A tryptophan just short of the C-terminus marked out this site, which was built largely from loops and the tail of the target chain. The target was a bacterial protein containing a Phage-Barnase-EndoU-ColicinE5/D-RelE like nuclease 3 domain, and the binder was an antibody Fv. Every structure and effect described here was computed, and none was measured.

Target sequence: MHESVLSRNGVPIRLTDERWAHITEEHCELAGMRLEALETVSNPSRILAGGDGELLAVREISANKHLVVVYREFENDGFIITAFLTSKTKSLNGRTQLWPS

Starting binder: VH: QVQLKESGPGLVAPSQSLSITCTVSGLSLRSNALNWVRQPPGKGLEWLGMILYDDETDYNSTLKSRLSISKDNSKSQIFLKMNSLQTIDDARYYCVRYYLATGAFDYWGQGTLVTVSA VL: QAVVTQESALTTSPGETVTLTCRSSTGAITKSNNVNWVQEKPDHLFTGLIGATSRRLPGVPARFSGSLIGDKAALTITGAQTEDEAIYFCALALDNQWVFGGGTKLTVL

Co-folded model of the target and the binder:
Amino acid sequence: MHESVLSRNGVPIRLTDERWAHITEEHCELAGMRLEALETVSNPSRILAGGDGELLAVREISANKHLVVVYREFENDGFIITAFLTSKTKSLNGRTQLWPS
Amino acid sequence: QVQLKESGPGLVAPSQSLSITCTVSGLSLRSNALNWVRQPPGKGLEWLGMILYDDETDYNSTLKSRLSISKDNSKSQIFLKMNSLQTIDDARYYCVRYYLATGAFDYWGQGTLVTVSA
Amino acid sequence: QAVVTQESALTTSPGETVTLTCRSSTGAITKSNNVNWVQEKPDHLFTGLIGATSRRLPGVPARFSGSLIGDKAALTITGAQTEDEAIYFCALALDNQWVFGGGTKLTVL
């Protein structure tokens, strides 16, 4: 069972129940935030390049707290890899910004 | 095979409006961002703007008041409209894909020449 | 108004390594500027080469590489070939806009 949202490029990005369970096991602070993770992929403030072809969708969800969703996108589909909350934007700001320009 | 093909009026009188169409094949406008870029004769390239799959647009800030980008998904076409043309707008106008996953302008059309008569 | 500057012309020979550079009037170029390199061949044939500073696009020969050197972006062609004779443009994402350089005419003799 899975849900999908469209990325900023209009490509369906899927998140399975199994993957979400693994994400929340690794990042327990994300419990109950599945919809926020999906919304961050579809409506990020910016998209950054990862180290190995991943994309990082970033959105500020509260003052100085950013949700980062790591995903992979191909021509016709994609999937969420992981997600985390951070207040440390300096390392994010050093990455290539793919959108917006 | 991806193809982007621009068509426009060729000649435009000063102070009139320009309309250019880009016909897209091999890509869906429901899942791609398309851009307009122009090259004045003997000069470099100038980015004009972008349209996303959901019709959200972004424009060159110095030209924004004169530009409109739109599309028709069912016809696989994107459109550039530019108002109040002057001779400084002489250029070859290109339709270009920006592929957000690679961060690159990868597919370029052949461009269409627009001349504003003096 | 940001200005992006490139060498107007460079000449090289087959088999040689040549580096084209790209400089911004606003300061040092970083990865955040998402440097693109684009090739123009006659007549008005544009092809993307590099995005995200150093990412070679599919089908682009391995002799093309993108990097940052000091404050500038660079396109290096290692072992230039006669078919590499072309005009090369860099583009930078600056202030929510794309700014292109004036282009470098590369001659391979």

Residues are numbered sequentially along each chain, not by an antibody scheme. In the starting model, heavy-chain CDR-H2 faced target Arg8 through Gly10, while CDR-H3 reached Ile47, Glu75, Leu98 and Trp99. The light chain met the tail at target Thr96 and Ser101. Each mutant was made from the best design so far, called the template, and compared with it.

The first mutant carried light-chain Lys31Tyr in CDR-L1, where the lysine's backbone hydrogen-bonded to target Thr96. Predicted binding under this swap was preserved, and the template stayed as it was. Tyrosine made the same bond, probably because a main-chain contact depends little on the side chain attached.

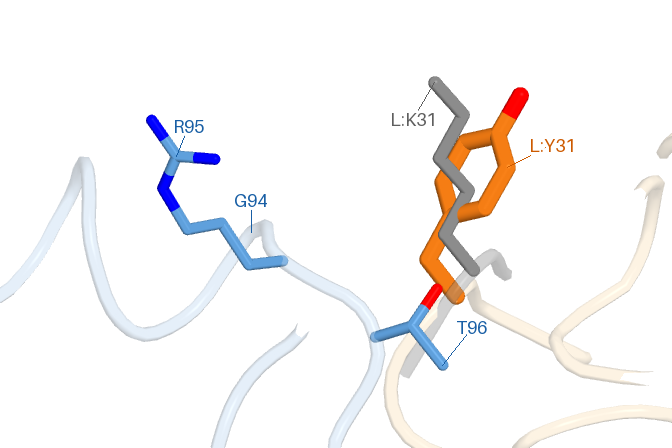
Light-chain Lys31Tyr beside target Gly94, Arg95 and Thr96, with the old side chain in gray, the new one in orange and target residues in blue. These views use one predicted model apiece and draw its polar contacts as dashes; the description keeps to bonds found in a majority of the models.

Heavy-chain Ala101Trp replaced a CDR-H3 alanine that grazed target Leu55 and Glu73. Once it was introduced, the Fv became a far weaker binder in the prediction, and the swap was dropped. The complex could not be modelled reliably, so no new contacts could be read. The large indole may have needed more room than this spot offered.

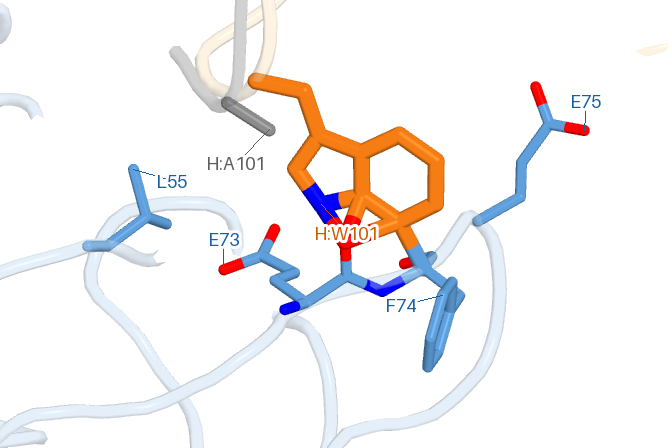
Heavy-chain Ala101Trp with target Leu55, Glu73, Phe74 and Glu75.

Light-chain Asn96Phe altered a CDR-L3 residue that lay against target Ser101 and shared a main-chain hydrogen bond with it. The computed outcome for binding was essentially no change, and asparagine stayed. Phenylalanine kept those contacts and also reached target Pro100, but light-chain Arg55 lost its hydrogen bond to the backbone of target Gly50. The gain and loss may have offset each other, or neither may have mattered much.

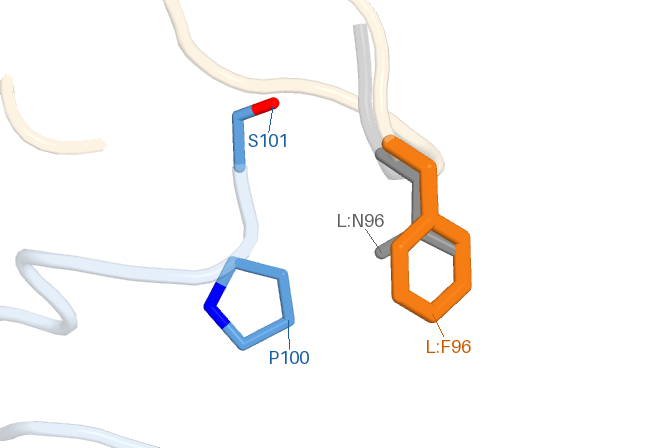
Light-chain Asn96Phe with target Pro100 and Ser101.

In CDR-H1, heavy-chain Asn32Ser shortened a side chain that only brushed target Asn9. Modelled binding held about level, and the swap was not adopted. Serine was just as marginal a partner for Asn9, suggesting that either small polar residue would serve. Elsewhere, heavy-chain Leu100 slipped off target Trp99 without evident cost.

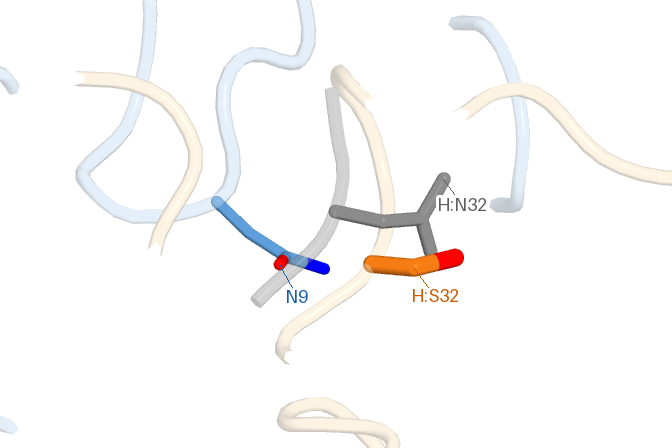
Heavy-chain Asn32Ser with target Asn9.

Heavy-chain Tyr98Ile replaced a CDR-H3 tyrosine that hydrogen-bonded to the backbone of target Leu98. With isoleucine in place, the Fv was predicted to bind far more weakly, and tyrosine was retained. No dependable binding arrangement emerged. Isoleucine has no hydroxyl with which to make that bond, and its shorter, branched shape may also have supported the loop less well than the ring did.

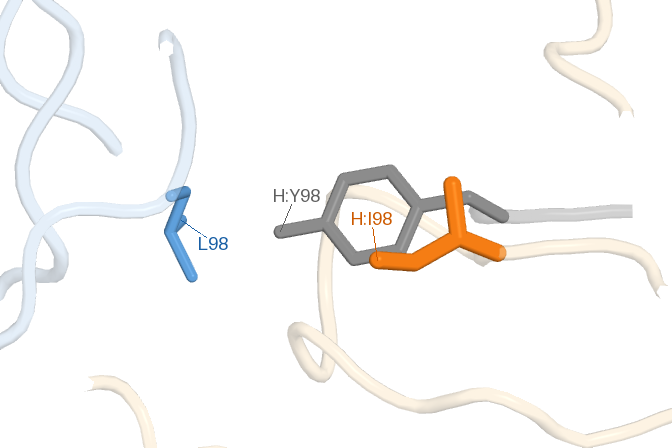
Heavy-chain Tyr98Ile with target Leu98.

The next mutant combined heavy-chain Ser31Ile and Gly103Arg. The CDR-H1 serine rested against target Gly10, and the CDR-H3 glycine lay at the edge of contact with target Leu98. The predicted outcome was a steep decline, and the pair was discarded. The Fv could no longer be placed on the target with confidence. Both swaps added bulk close to the target, so crowding was plausible, but neither could be blamed individually.

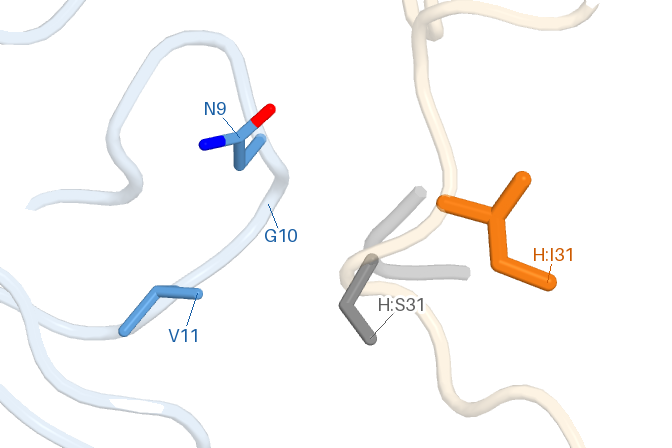
Heavy-chain Ser31Ile with target Asn9, Gly10 and Val11.

Heavy-chain Ala101Pro returned to the alanine that skimmed target Leu55 and Glu73. Predicted binding under this swap was greatly improved, and the mutant became the template. Proline settled against Glu73. Its compact ring probably filled space that alanine left empty and tryptophan would overfill, and by restricting the backbone it may have held CDR-H3 in a shape suited to the site.

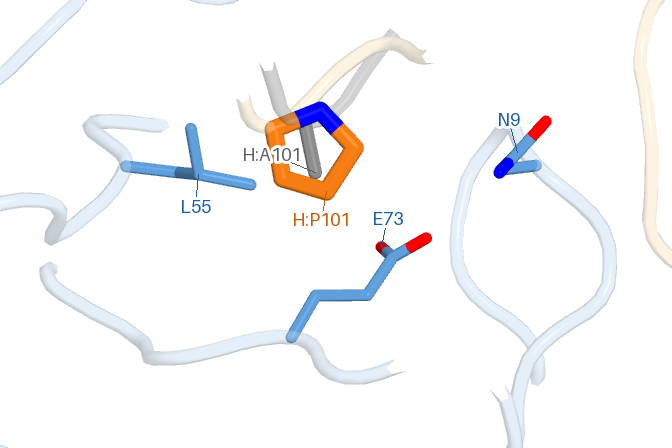
Heavy-chain Ala101Pro with target Asn9, Leu55 and Glu73.

Light-chain Ser32Asn lengthened a CDR-L1 residue in glancing contact with target Asn93, Arg95, Thr96 and Gln97. Once it was introduced, the modelled Fv was neither a tighter nor a weaker binder, so serine remained. Asparagine hydrogen-bonded to the backbone of Asn93, and heavy-chain Tyr53 picked up a contact with target Leu6. The new bond may have done little more than replace one to water.

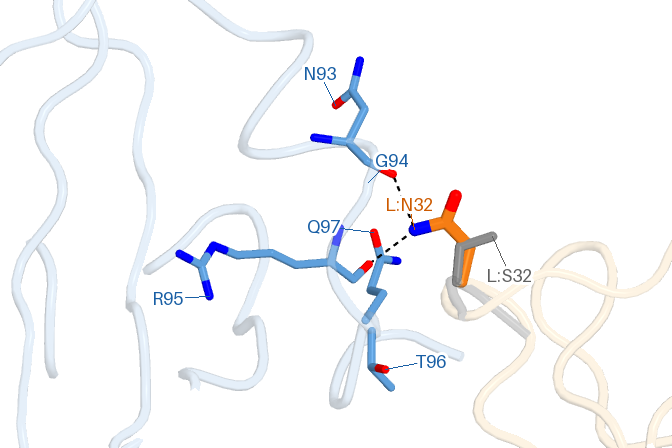
Light-chain Ser32Asn with target Asn93 through Gln97.

Heavy-chain Asp54Ala and Glu56Gln together neutralized the CDR-H2 carboxylates, each of which formed a salt bridge with target Arg8. The computed outcome for binding was a large decline, and the template was kept. Alanine made no lasting target contact, while glutamine still hydrogen-bonded to Arg8 and heavy-chain Tyr53 again gained Leu6. A neutral hydrogen bond apparently could not replace charge pairing, although this mutant did not show which acid mattered more.

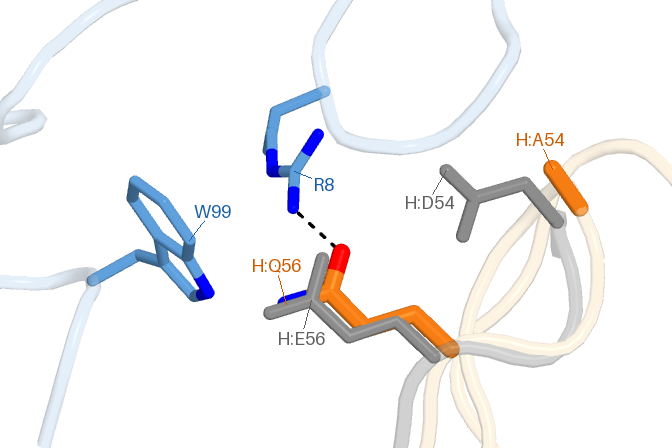
Heavy-chain Asp54Ala and Glu56Gln with target Arg8 and Trp99.

Heavy-chain Leu100Met changed the CDR-H3 residue nestled among target Ile47, Leu55, Leu98 and Trp99. Modelled binding was clearly improved, and this mutant took over as the template. Methionine touched only Ile47 and Trp99, while heavy-chain Leu52 came into contact with Trp99. The contacts alone did not explain the gain, but a flexible, unbranched side chain may have fitted this hydrophobic patch with less strain.

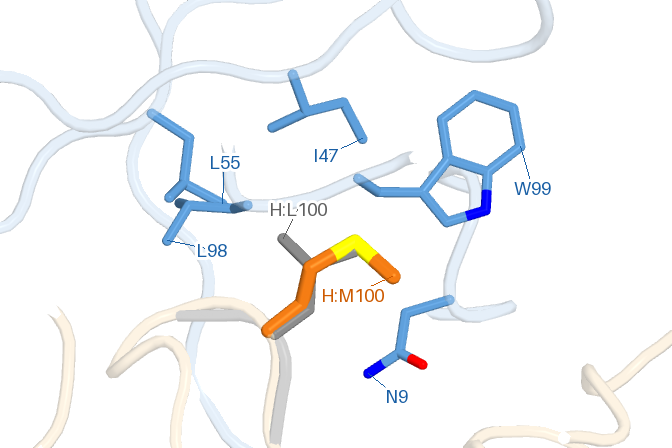
Heavy-chain Leu100Met with target Asn9, Ile47, Leu55, Leu98 and Trp99.

Heavy-chain Leu52Gln put an amide in place of the CDR-H2 leucine that now leaned on target Trp99. With this swap, the Fv became a much weaker predicted binder, and leucine was kept. Glutamine left Trp99 and hydrogen-bonded to target Arg8. Nonpolar cover for the indole seemed to be worth more than another polar partner for an arginine already paired with acids.

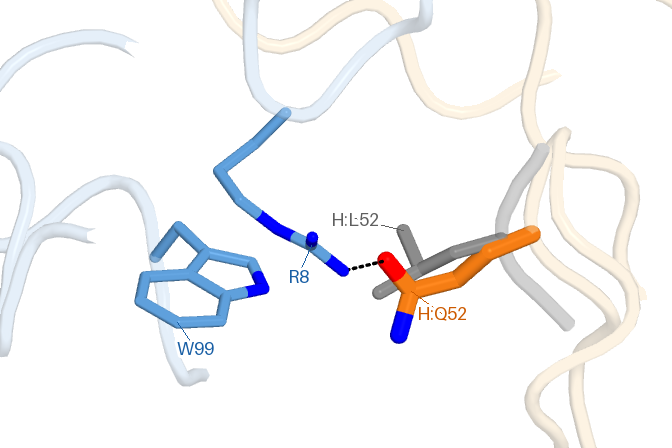
Heavy-chain Leu52Gln with target Arg8 and Trp99.

Heavy-chain Met100Val shortened the side chain lying against target Ile47 and Trp99. The predicted outcome was a sharp decline, and methionine stayed. Valine touched Ile47 and target Asn9 but no longer Trp99, while heavy-chain Pro101 gained target Leu55. Leucine and methionine could both span the patch, so valine was probably too short or branched too near the backbone.

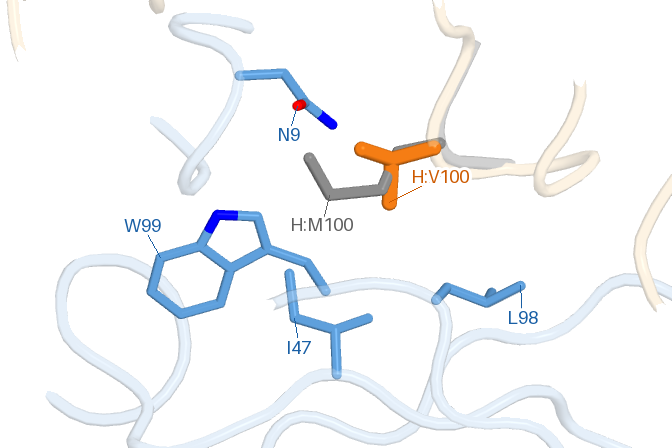
Heavy-chain Met100Val with target Asn9, Ile47, Leu98 and Trp99.

Another mutant paired heavy-chain Arg30His with light-chain Asn34Arg. The CDR-H1 arginine had only fleeting contact with target Asn9 and Gly10, and the CDR-L1 asparagine sat against target Thr96. Computed binding was severely impaired, and neither swap was carried forward. The model gave no trustworthy placement of the Fv. A long, charged side chain might have crowded the target's tail, but its effect could not be separated from that of the histidine.

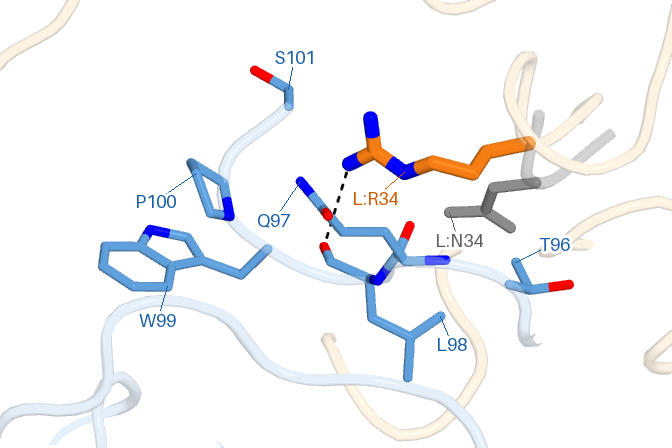
Light-chain Asn34Arg with target Thr96 through Ser101.

Heavy-chain Leu52Trp was combined with light-chain Leu94Thr. The heavy-chain leucine touched target Trp99, whereas the light-chain leucine, in CDR-L3, had no persistent target contact. Once the pair was introduced, the Fv became a tighter binder in the prediction, and this mutant became the template. The new tryptophan lay against both Trp99 and target Arg8, and the threonine formed a main-chain hydrogen bond with target Ser101. Light-chain Lys31 and Ser32 gained main-chain bonds to target Thr96 and Gln97 respectively, while light-chain Trp98 lost contact with Ser101. An indole can offer the nonpolar surface that glutamine lacked and also sit favorably against an arginine. The tail was more extensively bonded too, however, so the credit belonged to the pair.

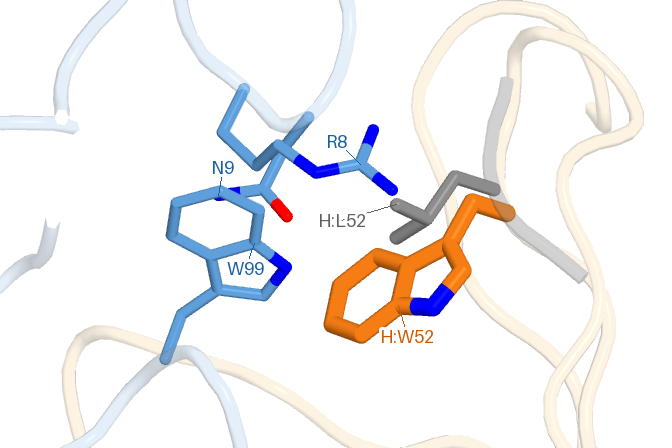
Heavy-chain Leu52Trp with target Arg8, Asn9 and Trp99.

Heavy-chain Tyr53Ala came together with light-chain Gln97Asp. The CDR-H2 tyrosine covered target Arg8, Asn9 and Gly10, and the CDR-L3 glutamine just reached target Ser101. The modelled outcome for binding was a clear decline, and the template stood. Alanine retained only Asn9, and aspartate found no stable partner on the target. Heavy-chain Trp52 also lost Arg8, and light-chain Thr94 lost its bond to Ser101. Removing the ring may have loosened the fit around the Arg8 loop, and the added charge may have unsettled the tail, but neither was tested alone.

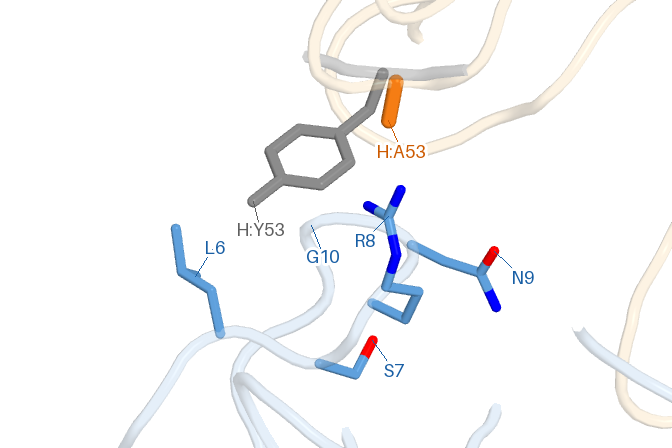
Heavy-chain Tyr53Ala with target Leu6 through Gly10.

The best design overall carried heavy-chain Leu52Trp, Leu100Met and Ala101Pro, with light-chain Leu94Thr. It was predicted to bind far better than the starting Fv, through a confidently modelled interface in which heavy-chain Met100 touched target Arg8, Asn9, Ile47, Leu98 and Trp99.

Final binder: VH: QVQLKESGPGLVAPSQSLSITCTVSGLSLRSNALNWVRQPPGKGLEWLGMIWYDDETDYNSTLKSRLSISKDNSKSQIFLKMNSLQTIDDARYYCVRYYMPTGAFDYWGQGTLVTVSA VL: QAVVTQESALTTSPGETVTLTCRSSTGAITKSNNVNWVQEKPDHLFTGLIGATSRRLPGVPARFSGSLIGDKAALTITGAQTEDEAIYFCALATDNQWVFGGGTKLTVL

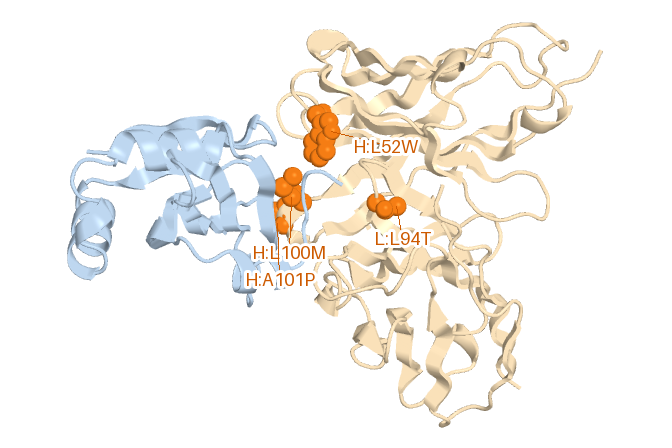
The whole final complex, with the target in pale blue, the binder in pale orange and the side chains that differ from the start as orange spheres.

For this target, the predictions favored an interface centered on CDR-H2 and CDR-H3. Target Arg8 was best served by negative charge from heavy-chain Asp54 and Glu56, flanked by aromatic rings at 52 and 53, though the evidence for each came from paired swaps. The patch around target Ile47 and Trp99 favored a long, flexible hydrophobe at heavy-chain 100 and a nonpolar residue at 52. The predictions also favored proline at heavy-chain 101 beside target Glu73, and tyrosine at 98 bonding to the backbone of target Leu98. Heavy-chain Arg97 and Tyr99 engaged target Glu75 but were never varied. The light chain held the tail largely through backbone bonds, and the single swaps at its positions 31, 32 and 96 made little predicted difference.

The predictions argued against neutralizing the acidic pair, and against glutamine at heavy-chain 52, isoleucine at 98, valine at 100 or tryptophan at 101. With less certainty about the individual swap responsible, they also disfavored added bulk at heavy-chain 31 and 103, heavy-chain His30 with light-chain Arg34, and heavy-chain Ala53 with light-chain Asp97.